Variants of a minibinder against a Haladaptatus DUF192 protein

The starting design was a helical minibinder of 88 residues, modelled against a DUF192 domain-containing protein from Haladaptatus. All structures and binding effects described here were predicted by computation, and none was measured.

Target sequence, possibly a single domain of the protein: MHVVHRRDGEERTLVAHVEPVDSLRSRVEGLVRLAVRDDYGLVFEFGSVGDRRASTVATPLALDVVWTENGEVTNVARLPRWTGTARGTGDRVFEFSGGVVRNVRPGDELVTSQAQSSRSTE

Starting binder sequence: PKKFKKAMKKLAKAFQDGNEKKAKKYLKKAKKLFKDNGDAGDEVWKALKKEFGLKIALLAFFALYLAVYGPDIDLDELVKAYKEVAQN

Co-folded model of the target and the binder:
């Protein structure tokens, strides 16, 4: 599954691979992949719109975080390692390696291109 | 910072060995010491990564995060789940 960033009708592939986090195991394995890959992201799917906190407390990785509501970006935060925290409203939260999503702004869209991506095996 | 680093190294070793009893012991110790020594994180991270590799080092810090900020999480259940990640 990959993520497409869309603004004013223009589309770009933001990362080649994004995987859902659905367990403690997938969270740890996802952090390992974030640490070594620049073309990788995680998505947390909450099933409803709400206030969602992201944090790098006790986390050795800087993270770029994007909140979306029905595909529309509502907030973007760049969290330094160890000390970052931010909140946004959304039904999805995306996490990427720090510096990966420099061009994403509120009002843009993040569209996942496929649920049938071969990345379901992470 | 020396005590925190030592506790985190022993936690990482316990995860590597699959020793749930020691993992629980050193996670509790690391949790207690983290409150007083949070600024030493980068030094400990580099040491764990060098000695145990990226996966075990991340596992140790993520377990610490949940232990500190997830008071409703059963430490025995947390350690069991992390043993499975470390062994697979």
């Amino acid at each position: 599954m990959h993520v497409v960033h869309r603004r004013d009708g223009e589309e770009r592939t933001l990362v080649a691979h994004v995987e859902p986090v659905d367990s403690l195991r997938s969270r740890v394995e996802g952090l390992v992949r974030l640490a070594v890959r620049d073309d990788y992201g995680l998505v947390f799917e909450f099933g409803s719109v709400g206030d969602r906190r992201a944090s790098t407390v006790a986390t050795p990785l800087a993270l770029d975080v994007v909140w979306t509501e029905n595909g529309e970006v509502t907030n973007v935060a760049r969290l330094p390692r160890w000390t970052g925290t931010a909140r946004g409203t959304g039904d999805r939260v995306f996490e990427f390696s720090g510096g990966v999503v420099r061009n994403v702004r509120p009002g843009d869209e993040l569209v996942t291109s496929q649920a049938q991506s071969s990345r379901s095996t992470e | 910072p020396k005590k925190f680093k030592k506790a985190m190294k022993k936690l990482a070793k316990a995860f590597q060995d699959g020793n749930e009893k020691k993992a629980k012991k050193y996670l509790k110790k690391a949790k207690k010491l983290f409150k007083d020594n949070g600024d030493a994180g980068d030094e400990v991270w580099k040491a764990l990564k060098k000695e145990f590799g990226l996966k075990i080092a991340l596992l140790a810090f993520f377990a610490l995060y949940l232990a500190v900020y997830g008071p409703d999480i059963d430490l025995d259940e947390l350690v069991k789940a992390y043993k499975e990640v470390a062994q697979n």

The binder met the target with three helices. Helix 2 lay against target loops, with Phe34 on target Ala58, Trp45 on target Pro60 and Trp82, and Asp42 engaging target Arg81 and Trp82. Helix 3 spanned two surfaces: its Leu58, Leu59 and Phe62 covered the target's helical Val28, Leu31, Val32 and Ala35, while its Phe61, Tyr65 and Tyr69 reached the target's loop residues Val57, Ala58 and Trp82. Helix 4 set Leu78, Ala81, Tyr82 and Val85 against the target's helical Leu24, Arg25 and Val28. Each step made one change to the parent sequence, meaning the best design up to that point.

Step 1 changed tryptophan 45 to lysine in helix 2. Judged against the parent sequence, this conferred greatly diminished predicted binding. The indole had rested on target Pro60 and Trp82, and the lysine variant could not be placed reliably on the target. A flexible, charged chain is probably a poor substitute for a flat ring against these two cyclic side chains. Trp45 was retained.

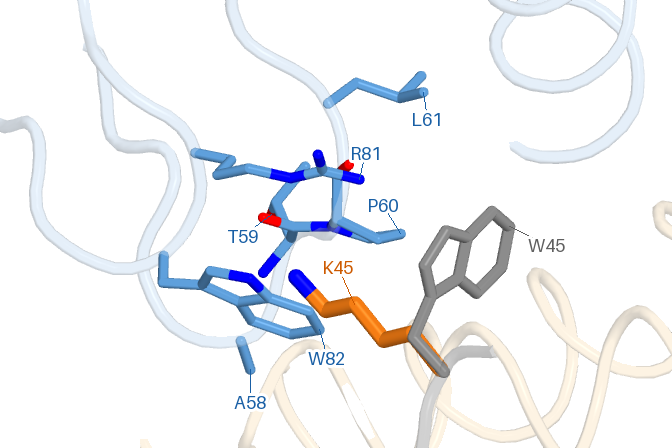
Tryptophan 45 to lysine, with the variant laid onto the earlier pose, showing the old side chain in gray, the new one in orange and target residues including Pro60, Arg81 and Trp82 in blue. Dashes in these pictures mark polar contacts in a single prediction; some don't hold up in repeat predictions, and the text doesn't count them.

Under the change of leucine 54 to methionine in step 2, predicted binding was essentially unaffected. Both side chains only grazed target Val36 from helix 3, so exchanging one hydrophobic residue for another at this margin seemed to matter little. The parent sequence kept Leu54.

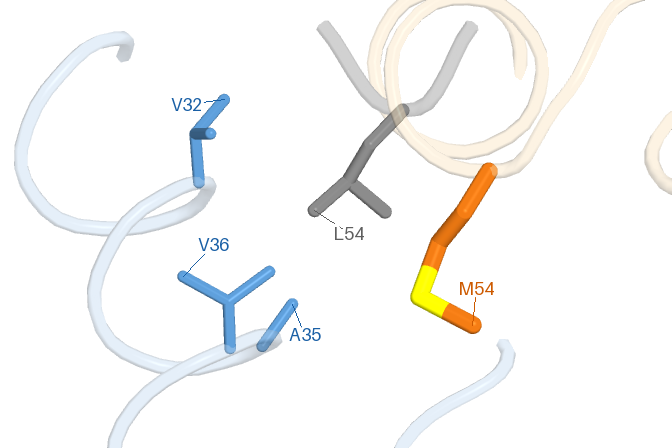
Leucine 54 to methionine, with target Val32, Ala35 and Val36.

In step 3, changing leucine 64 to alanine made the binder's modelled binding worse. Leu64, in helix 3, had no persistent contact with the target, yet the alanine variant had no dependable pose. The contacts did not explain the loss, though the leucine may have supported the binder's own packing. The change was dropped.

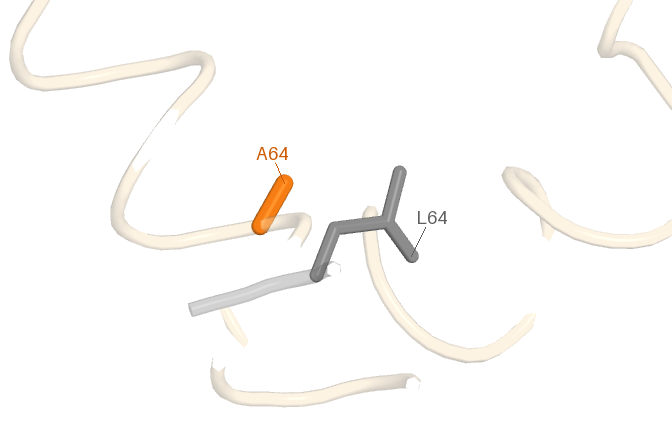
Leucine 64 to alanine, with no target residue near enough to be drawn.

Step 4, phenylalanine 61 to leucine, left the binder's predicted hold on the target far looser. Phe61 had leaned from helix 3 onto target Trp82, and with leucine the binding arrangement became uncertain. Leucine is also hydrophobic, which suggested that the ring's size or flat face was what mattered. Phe61 stayed.

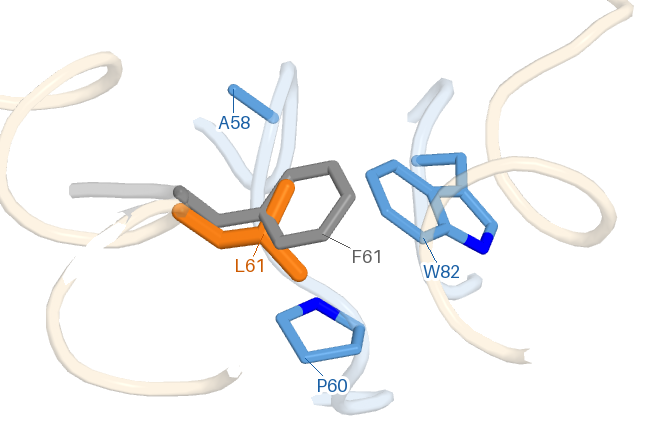
Phenylalanine 61 to leucine, with target Ala58, Pro60 and Trp82.

In step 5, aspartate 42 to leucine reduced predicted binding. From helix 2, the aspartate had formed a salt bridge with target Arg81 and had both hydrogen-bonded to and rested against target Trp82. The variant gave no trustworthy pose. Leucine can make neither polar interaction, which was the likely cost, and it was not adopted.

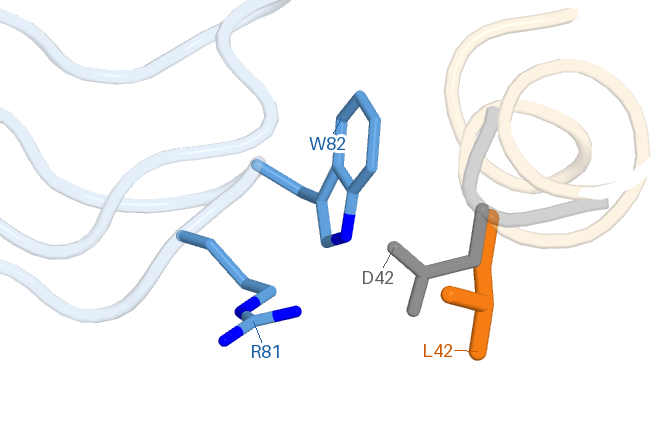
Aspartate 42 to leucine, with target Arg81 and Trp82.

Step 6 changed phenylalanine 61 to methionine, which conferred much weaker computed binding than the parent sequence had. The ring that had met target Trp82 was gone, and the complex could not be modelled with confidence. Since a flexible hydrophobic chain did as poorly as a branched one, the position appeared to need an aromatic ring. Phe61 was again kept.

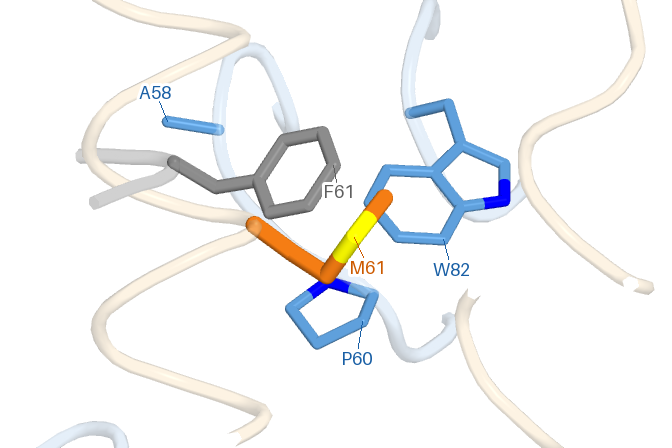
Phenylalanine 61 to methionine, with target Ala58, Pro60 and Trp82.

With tryptophan 45 changed to tyrosine in step 7, predicted binding was about the same. Tyrosine covered target Pro60 and Trp82 as the indole had, and binder Tyr65 picked up a contact with target Ser55. Taken with the lysine result, this suggested that an aromatic face mattered more than the particular ring. The parent sequence remained as it was.

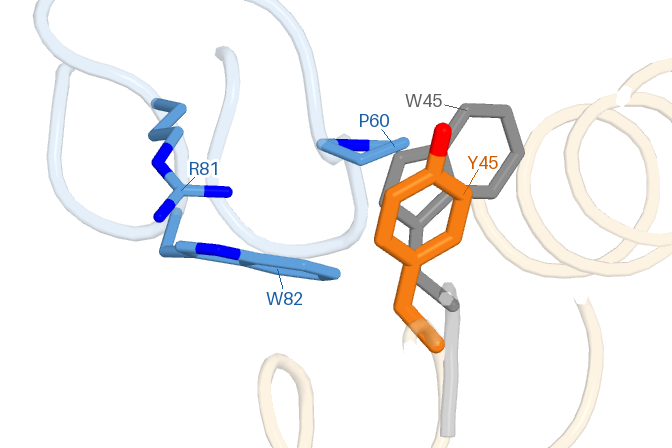
Tryptophan 45 to tyrosine, with target Pro60, Arg81 and Trp82.

Step 8, glycine 41 to methionine, made no appreciable difference to expected binding. The glycine in helix 2 had scarcely reached target Trp82, whereas methionine lay against it. That target residue was already engaged by binder Asp42, Trp45 and Phe61, so further covering may have had little to offer. The change was not carried forward.

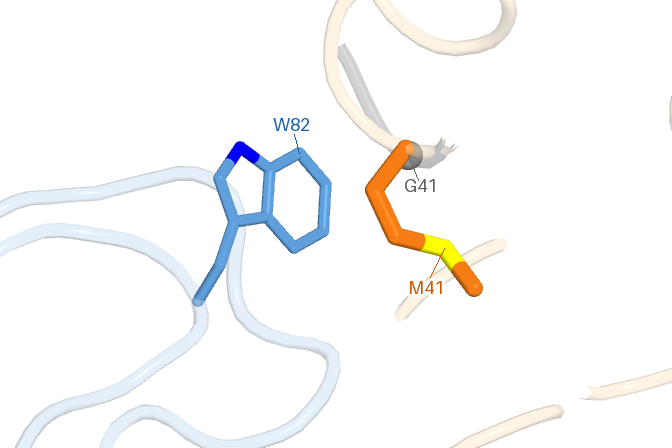
Glycine 41 to methionine, with target Trp82.

Step 9 changed tyrosine 69 to glutamine and left the predicted hold on the target far tighter. The tyrosine, at the end of helix 3, had sat on target Val57, while glutamine only brushed target Arg27 and Ser55. The new contacts appeared elsewhere, as binder Phe62 reached target Ala35 and binder Tyr65 met target Leu31 and Ser55. A slimmer, polar side chain may have let helix 3 settle more fully against the target. This variant became the parent sequence.

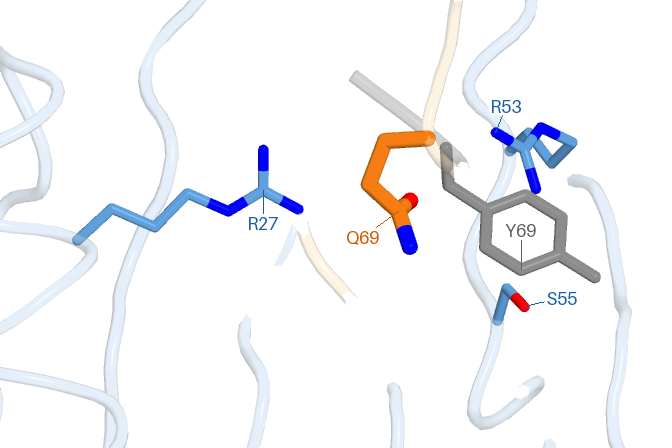
Tyrosine 69 to glutamine, with the old binder laid onto the new pose, beside target Arg27, Arg53 and Ser55.

In step 10, leucine 64 to valine reduced modelled binding. In the current parent sequence Leu64 lay against target Ala58, which the shorter valine hardly reached. Both valine and alanine removed bulk here, so leucine's length plausibly served to fill space, whether against the target or within the binder. Leu64 was retained.

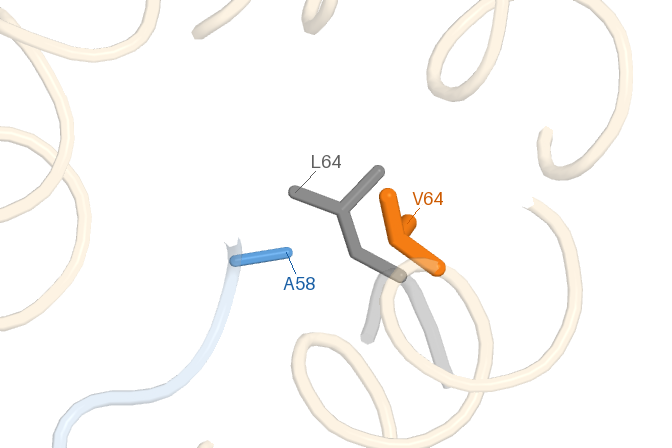
Leucine 64 to valine, with target Ala58.

Step 11 changed phenylalanine 34 to leucine and, relative to the parent sequence, diminished predicted binding. The ring had covered target Val57 and Ala58 from helix 2, and leucine merely skimmed them. Binder Tyr65 also lost its hydrogen bond to the backbone of target Ser55 and its packing with target Ser55 and Thr56. New contacts from binder Phe61, Glu84 and Val85 to target Ala58, Arg25 and Glu29, respectively, apparently did not compensate for the poorer fit along that loop. The change was discarded.

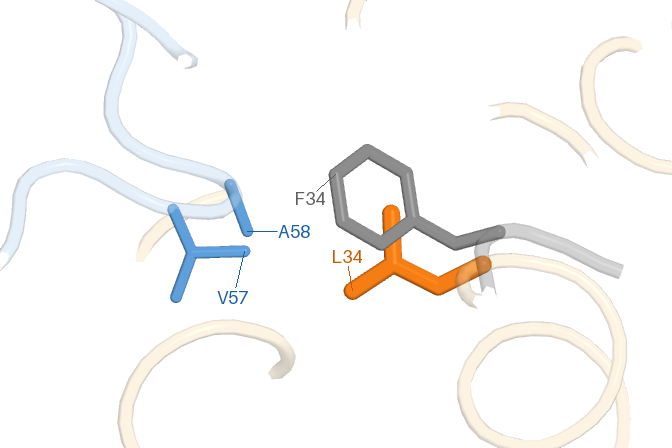
Phenylalanine 34 to leucine, with target Val57 and Ala58.

Under leucine 58 to serine, in step 12, computed binding was far worse. The helix 3 leucine had pressed on target Ala35, with which serine made only glancing contact. Binder Leu54, Leu59 and Phe62 gained contacts with target Val36, Val32 and Thr59, respectively, but binder Tyr65 again lost its interactions with target Ser55 and Thr56. A small polar residue probably left this nonpolar patch poorly covered and shifted the seating of the helix. Leu58 stayed.

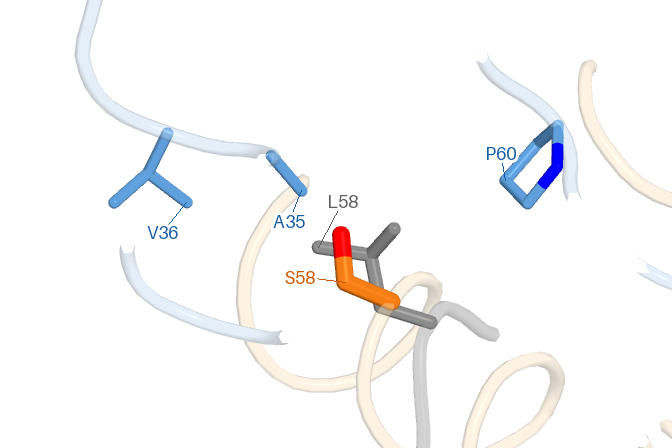
Leucine 58 to serine, with target Ala35, Val36 and Pro60.

In step 13, glycine 70 to asparagine made the binder's predicted binding better. Neither residue kept up a contact with the target from this loop after helix 3. Next door, however, binder Gln69 gained hydrogen bonds to target Arg53, Ser55 and the backbone of Val57. Binder Tyr65 stopped packing against target Ser55, and binder Glu77 and Leu78 came off target Leu24. Replacing a flexible glycine may have steadied the loop and positioned Gln69. The change was carried forward.

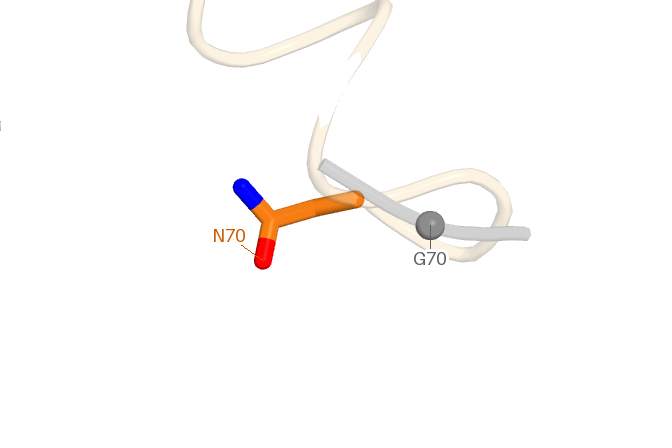
Glycine 70 to asparagine, with no target residue near enough to be drawn.

Step 14, aspartate 42 to glutamate, left the modelled hold about as it was. Glutamate preserved the salt bridge with target Arg81 and the hydrogen bond to target Trp82, although it no longer rested on that ring. Together with the leucine result, this pointed to the carboxylate as the useful feature. The parent sequence kept Asp42.

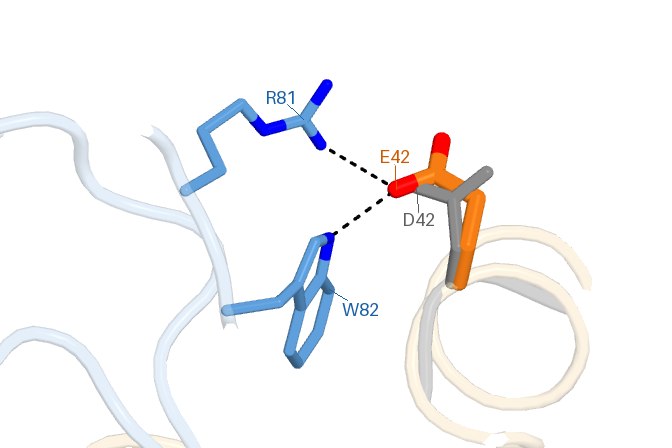
Aspartate 42 to glutamate, with target Arg81 and Trp82.

In step 15, changing the binder's tyrosine 82 to valine boosted predicted binding. The helix 4 tyrosine had lain on target Val28 and hydrogen-bonded to its backbone, and valine kept only the nonpolar contact. Binder Ala81 moved from target Val28 to Leu24, binder Val85 gained target Val28, and binder Leu59 gained target Val32, while binder Phe62 lost target Ala35. The compact side chain perhaps allowed a fit between the helices that outweighed the lost hydrogen bond. This variant became the parent sequence.

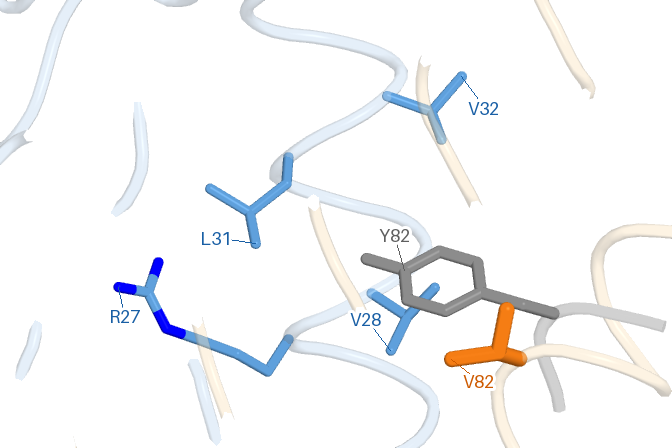
Tyrosine 82 to valine, with target Arg27, Val28, Leu31 and Val32.

Step 16 changed the binder's alanine 81 to glycine, which conferred weaker predicted binding than that of the parent sequence. The alanine had sat against target Leu24, whereas glycine only just reached target Arg25. Loss of the methyl group and glycine's tendency to destabilize a helix could both have contributed. Ala81 was retained in helix 4.

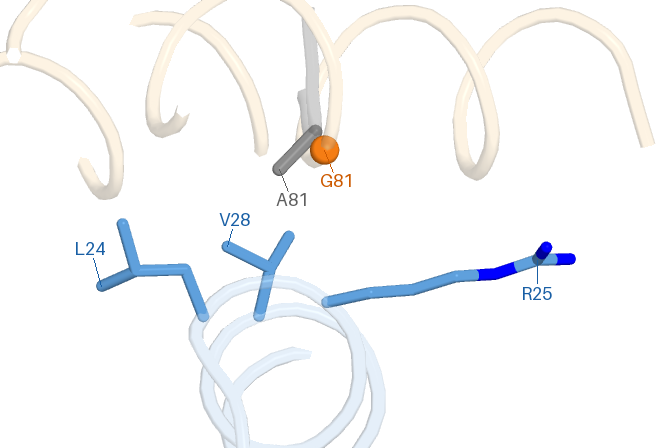
Alanine 81 to glycine, with target Leu24, Arg25 and Val28.

Under glutamate 84 to aspartate, in step 17, expected binding was largely unaffected. The helix 4 glutamate had both lain along target Arg25 and formed a salt bridge with it. Aspartate kept just the salt bridge, suggesting that the extra packing counted for little. Glu84 stayed.

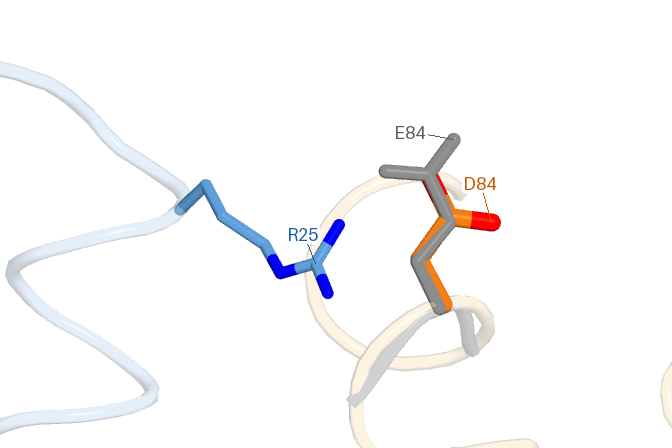
Glutamate 84 to aspartate, with target Arg25.

The best design overall was the one from step 15, combining tyrosine 69 to glutamine, glycine 70 to asparagine and tyrosine 82 to valine. It was predicted to bind far better than the starting design, and its interface was modelled with confidence.

Final binder sequence: PKKFKKAMKKLAKAFQDGNEKKAKKYLKKAKKLFKDNGDAGDEVWKALKKEFGLKIALLAFFALYLAVQNPDIDLDELVKAVKEVAQN

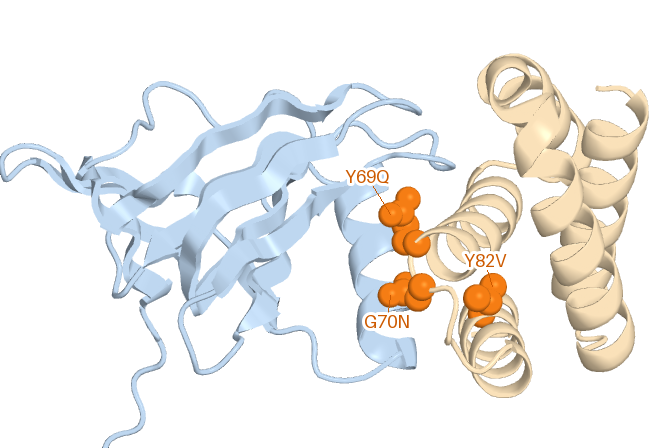
The whole final complex, with the target in pale blue, the binder in pale orange and the side chains that differ from the start as orange spheres.

Against this target, the predictions favored aromatic rings at binder positions 45 and 61, facing target Pro60 and Trp82, with an acidic residue at 42 to pair with target Arg81. Tryptophan or tyrosine served at 45, and aspartate or glutamate at 42. They also favored large hydrophobic side chains in binder Phe34 and Leu64, over target Ala58, and in binder Leu58, over target Ala35. Binder Phe62 and Tyr65 lay across the middle of the interface, though neither was varied.

At the end of helix 3, the predictions preferred glutamine at 69 followed by asparagine at 70, with the glutamine hydrogen-bonding to target Ser55 and the backbone of target Val57. On helix 4 they preferred compact nonpolar residues, with Ala81 on target Leu24 and Val82 on target Val28, and accepted either acid at 84 opposite target Arg25. Methionine at binder position 41 or 54 brought no predicted gain. The binder choices they disfavored were lysine at 45, leucine at 42, an aliphatic chain at 61, smaller side chains at 34, 58, 64 or 81, and a bulky tyrosine at 69 or 82.